The starting design is a nanobody modelled against a TIM barrel protein from Alphaproteobacteria. Every structure and binding effect here is computed rather than measured, and may be mistaken.

Target: MWRMVPSASPLDEKMSRRLTLSRQQMGAYATRLAAFDARLRRHYGIRLAYHHHLMMVAETFQEICQLFDALSTEVGLLLDTGHAMAAGFDYRRLIDRYDTRICHIHLKDVRPAILERVRGQDLSFNAAVRAGMFTVPGDGCIDFGPVASFVLQSGYQAG

Starting nanobody: QVQLQESGGGLEQPGGSLRLSCATSGVAIYRLRTGWYRQAPGKQRELVATFSRRGKTHYADFVEGRFTISRDNAKNTVYLQMNGLRPEDTAVYYCHAATSRFRSPYPGSYWGQGTQVTVSS

Numbering is sequential along each chain, not by an antibody scheme. Residues belong to the nanobody unless labelled as the target's.

CDR1 and CDR2 face the helical stretch around target D96, R97 and D99. CDR3 sets F102 against target C103, H104, I105, F150, V151 and S154. In the framework, Y37 and W111 rest on target T73, and L47 on target D69. The starting design is the first lead.

Q: R53 forms a salt bridge with target D99 and a hydrogen bond with target Q157, while T99, R103 and S109 only graze the target. Would R53D/T99Y/R103K/S109I be predicted to mature affinity?

A: No, predicted affinity erodes sharply. The candidate has no reliable pose. Putting an acid beside target D99 plausibly turns attraction into repulsion, though the other mutations may contribute.

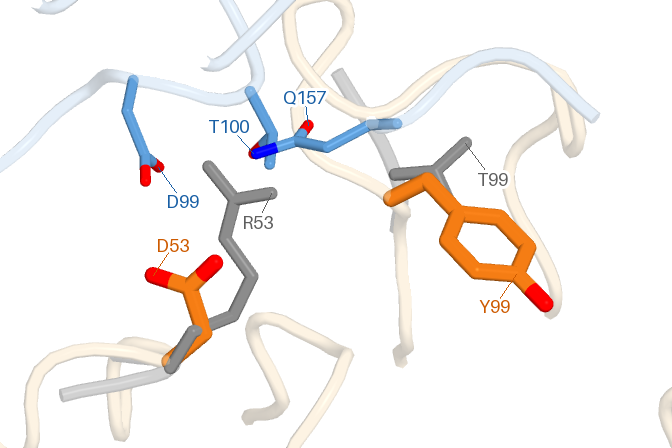
R53D and T99Y laid onto the earlier pose near target D99, T100 and Q157, with old side chains gray, new ones orange and target residues blue. Here and below, any dashes link polar atoms that lie close in one sampled model; a bond that most other predictions lack is treated as absent in the text.

Q: H58 lies against target R97, F102 covers the patch around target F150, R103 grazes target V151, and P105 has no lasting contact. What is the expected binding outcome of H58Y/F102L/R103S/P105R?

A: Probably improved binding, and this becomes the current lead. Y58 spans target D96 and R97, L102 keeps only target C103, F150 and S154, and S103 and R105 scarcely touch. Tyrosine's broader ring may explain the gain.

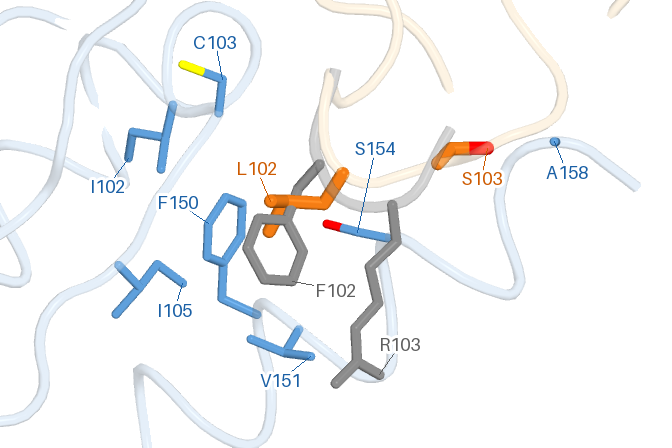
F102L and R103S near target C103, F150 and S154.

Q: R33 pairs with target D99 and bonds to the backbone of target D96 and R97. S52 brushes target D96, A98 meets target T100, and L102 lies by target F150. In the model, does R33T/S52T/A98E/L102F help or hurt?

A: It helps, giving a new lead. T33 and E98 both hydrogen-bond to target T100, T52 meets target R97, and the restored F102 has the same partners as leucine. The polar bonds to target T100, with new packing by R53 and R54, may outweigh the lost salt bridge.

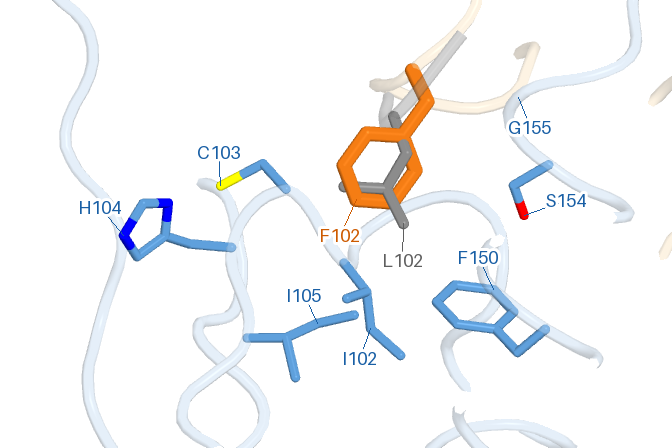
L102F beside target C103, F150 and S154.

Q: R101 bonds to the backbone of target T73 and T100 but sits near the like-charged target R47 and R101. S109 hydrogen-bonds to target T73 and E74, while A28 and S103 make no stable contact. Would A28T/R101I/S103G/S109G count as affinity-maturing in the model?

A: No, predicted affinity stays about flat and the lead stands. I101 nestles against target R47, R101 and C103, and G109 loses contact. Relief from repulsion may offset the lost hydrogen bonds.

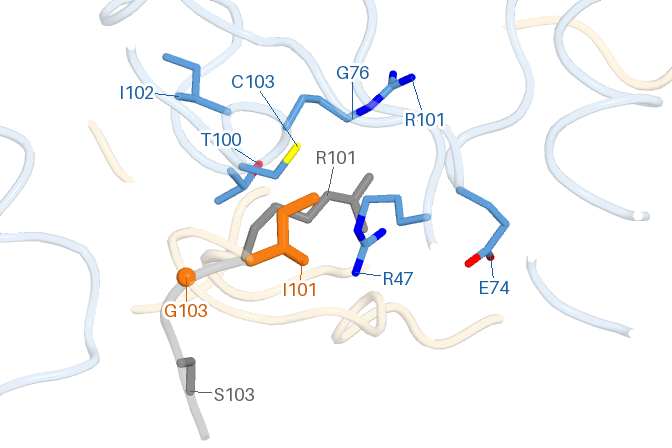
R101I and S103G near target R47, R101 and C103.

Q: Y58 rests on target R97, and R101 lies along target R101, I102 and C103 while making its backbone bonds. What is the expected binding outcome of Y58F/R101Y?

A: Probably diminished binding, so the lead is kept. F58 still meets target R97, but Y101 retains only target C103. The ring may fit this site poorly, although the lost hydroxyl at 58 could also matter.

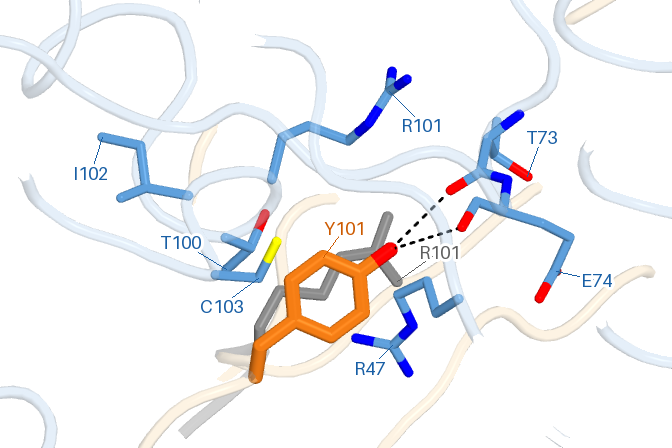
R101Y near target R47, R101 and C103.

Q: K56 leans on target D96, T99 skims target T100, and R101 and S109 both bond to target T73. Is K56A/T99G/R101I/S109H predicted to help or hurt?

A: It hurts badly and is dropped. H109 bonds to target T73 and E74 and I101 packs as it did earlier, but A56 loses target D96, T33 leaves target T100, and F102 leaves target F150. Since I101 was tolerated before, the other mutations are likelier causes, perhaps through glycine loosening CDR3.

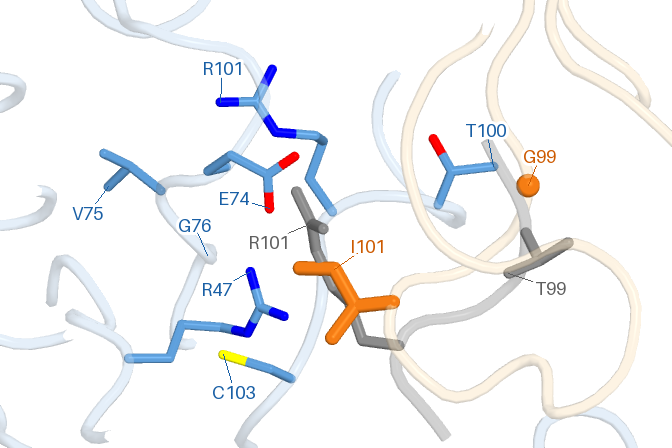
R101I and T99G near target R47, T100, R101 and C103.

Q: R101 bonds to the target backbone, and F102 sits on target C103, F150 and S154. Would R101G/F102R be expected to mature affinity?

A: No, predicted affinity falls and the lead stays. Neither new residue holds a contact, and the pose shifts, pulling T33 off target T100 and Y37 off target T73. Glycine has no side chain to pack, and arginine probably suits the largely nonpolar patch poorly.

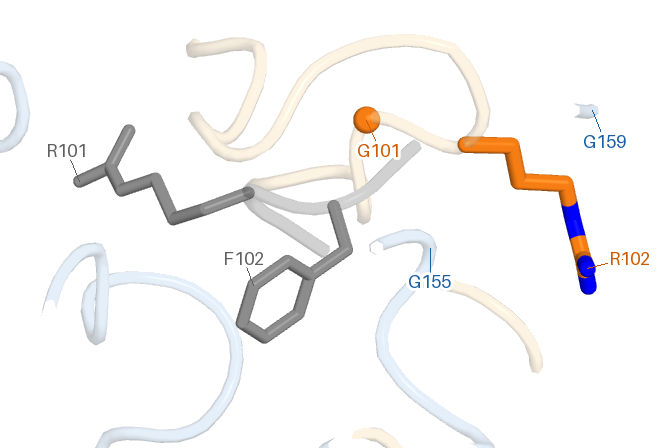
F102R and R101G near target G155 and G159, with the old binder laid onto the new pose.

Q: Y58 lies against target R97, and S103 has no regular partner. What is the expected binding outcome of Y58R/S103M?

A: Probably much weaker binding, leaving the lead unchanged. R58 gains a salt bridge to target D69 but crowds the positive target R97, and L47 loses target D69. M103 only brushes target A158. Repulsion and disturbed packing may cost more than the bridge returns.

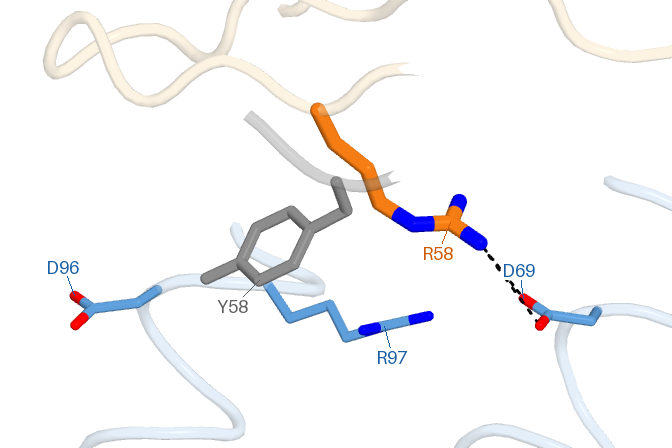
Y58R among target D69, D96 and R97.

Q: K56 packs against target D96, and R101 bonds to the backbone of target T73 and T100. Computationally, does K56S/R101K help or hurt?

A: It helps, and becomes the current lead. S56 hydrogen-bonds to target D96. K101 remains near like charges, but bonds to target T73 and T100 and adds packing on target R47 and E74. F102 gains target V151 and a backbone bond to target I102. Lysine may let CDR3 settle closer, though serine could share the credit.

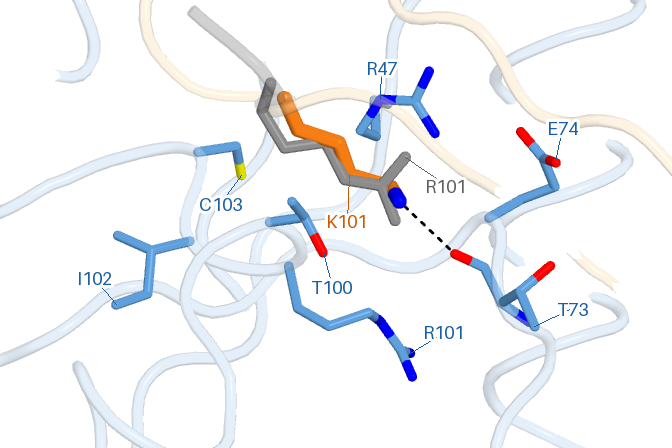
R101K among target R47, T73, E74 and T100.

Q: R54 forms a salt bridge with target D99, S56 and Y58 both hydrogen-bond to target D96, and P107 grazes target R47. Would R54K/S56N/Y58R/P107V be a predicted affinity-maturing change?

A: No, predicted affinity drops steeply, and the lead holds. K54 trades its bridge for a bond to target Q153, N56 bonds to the backbone of target D96, and V107 loses contact. R58 again pairs with target D69 beside target R97 while L47 loses its packing, a repeat that casts suspicion on Y58R.

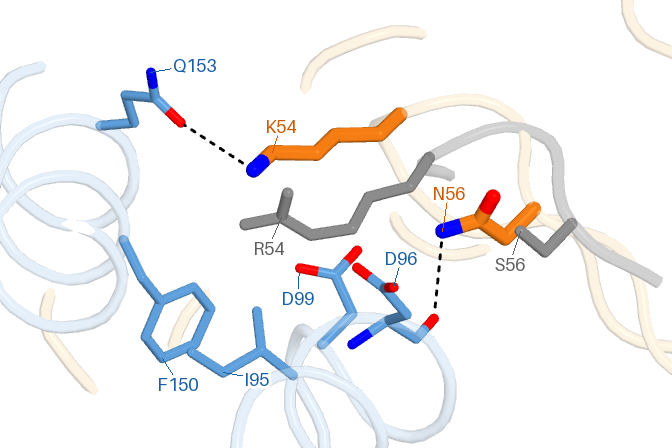
R54K and S56N near target D96, D99 and Q153.

Q: R53 pairs with target D99, packs against target T100 and bonds to target S154, while S56 bonds to target D96. What is the expected binding outcome of R53H/S56P?

A: Probably greatly diminished binding, so the candidate is discarded. No dependable pose emerges. Histidine is shorter than arginine and mostly neutral, while proline lacks a hydroxyl and constrains the loop, so either could undo CDR2's hold.

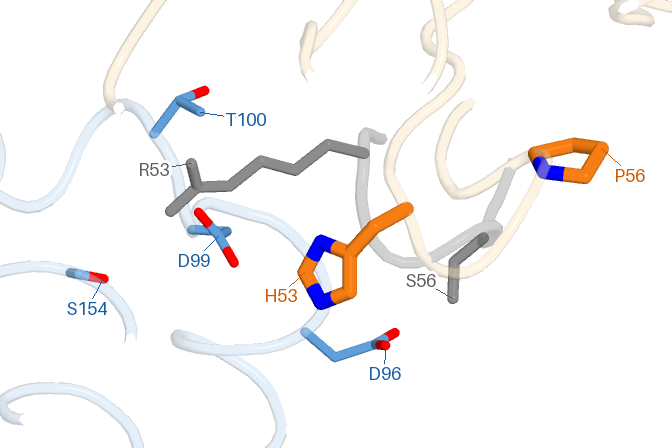
R53H and S56P laid onto the earlier pose near target D96, D99, T100 and S154.

Q: K101 bonds to the backbone of target T73 and T100, and P107 skims target R47. Should K101R/P107R be expected to help or hurt?

A: Neither, and the lead is retained. R101 bonds to the same target residues, and R107 still only skims. F102 loses target V151 and its backbone bond, while Y106 and S109 gain contacts, possibly an even trade.

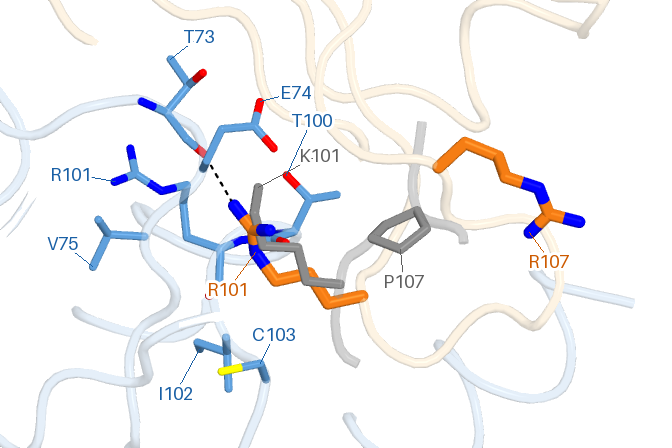
K101R and P107R near target T73, T100 and R101.

Q: Neither S103 nor R105 keeps a contact with the target. Would S103G/R105G mature affinity in the prediction?

A: No, predicted affinity erodes and the lead stays. G103 makes a backbone bond to target C103 and G105 brushes target R47, but Y37 leaves target T73 and K101 stops packing on target R47. S103G appeared in a neutral candidate earlier, so R105G or the glycines together may make the loop too flexible.

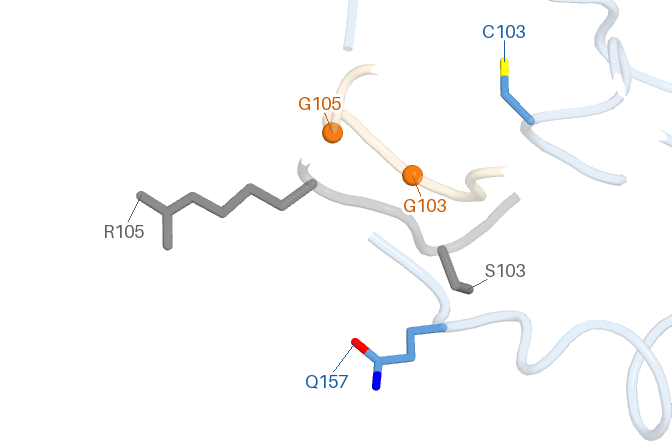
S103G and R105G near target C103 and Q157, with the old binder laid onto the new pose.

Q: T52 lightly touches target D96 and R97, and K101 bonds to target T73 and T100. What is the expected binding outcome of T52S/K101I?

A: Probably far weaker binding, so neither mutation is kept. S52 gains a bond to the backbone of target D96, and I101 still packs but lacks the bond to target T73. T33 loses its bond to target T100, and F102 its contacts with target I102 and I105. Given isoleucine's earlier tolerance, the contacts do not fully explain so large a fall.

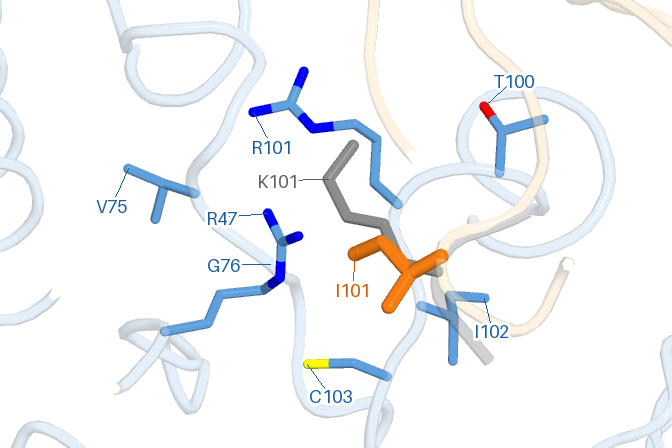
K101I near target R47, T100, R101 and C103.

Q: Y58 bonds to target D96 and rests on target R97, while H96 packs against target T73. Does the model say Y58T/H96Q helps or hurts?

A: It hurts greatly and is set aside. T58 keeps target R97 but loses the bond to target D96, and Q96 barely reaches target T73. Removing both rings probably thins the packing at separate parts of the interface.

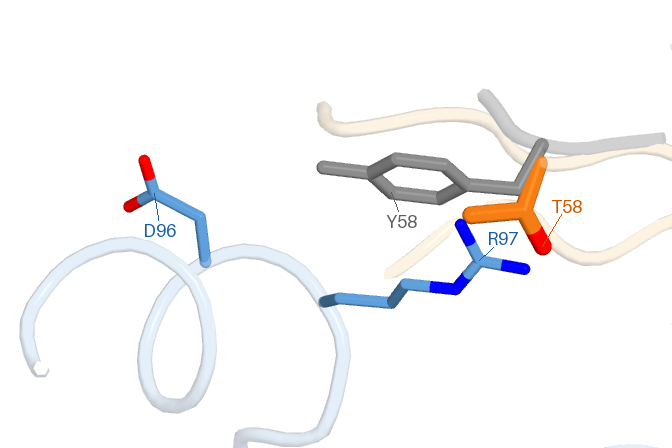
Y58T beside target D96 and R97.

The best design overall is the lead made by K56S/R101K. It carries R33T/S52T/K56S/H58Y/A98E/R101K/R103S/P105R, has a confidently modelled interface, and is predicted to bind far better than the start.

Final nanobody: QVQLQESGGGLEQPGGSLRLSCATSGVAIYRLTTGWYRQAPGKQRELVATFTRRGSTYYADFVEGRFTISRDNAKNTVYLQMNGLRPEDTAVYYCHAETSKFSSRYPGSYWGQGTQVTVSS

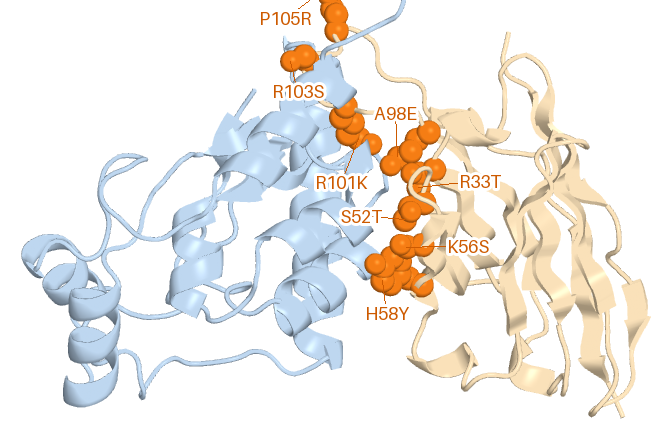
The final complex, with the target pale blue, the binder pale orange and side chains that differ from the start as orange spheres.

Mutations always came in groups, so preferences at single positions are inferences. The predictions favor arginines at 53 and 54 facing target D99, hydroxyls at 56 and 58 for target D96, and tyrosine's ring at 58 against target R97. They favor polar partners for target T100, here T33 and E98, and preserved packing by Y37, H96 and W111 on target T73 and by L47 on target D69. In CDR3, they favor lysine or arginine at 101, bonding to the target backbone despite nearby positive charge, and phenylalanine or leucine at 102 for the patch around target C103 and F150. They argue against replacing R53, putting arginine at 58 or 102, and adding glycines at both 103 and 105. Isoleucine at 101 is a gamble, and a new salt bridge is no predicted gain when surrounding packing is lost with it.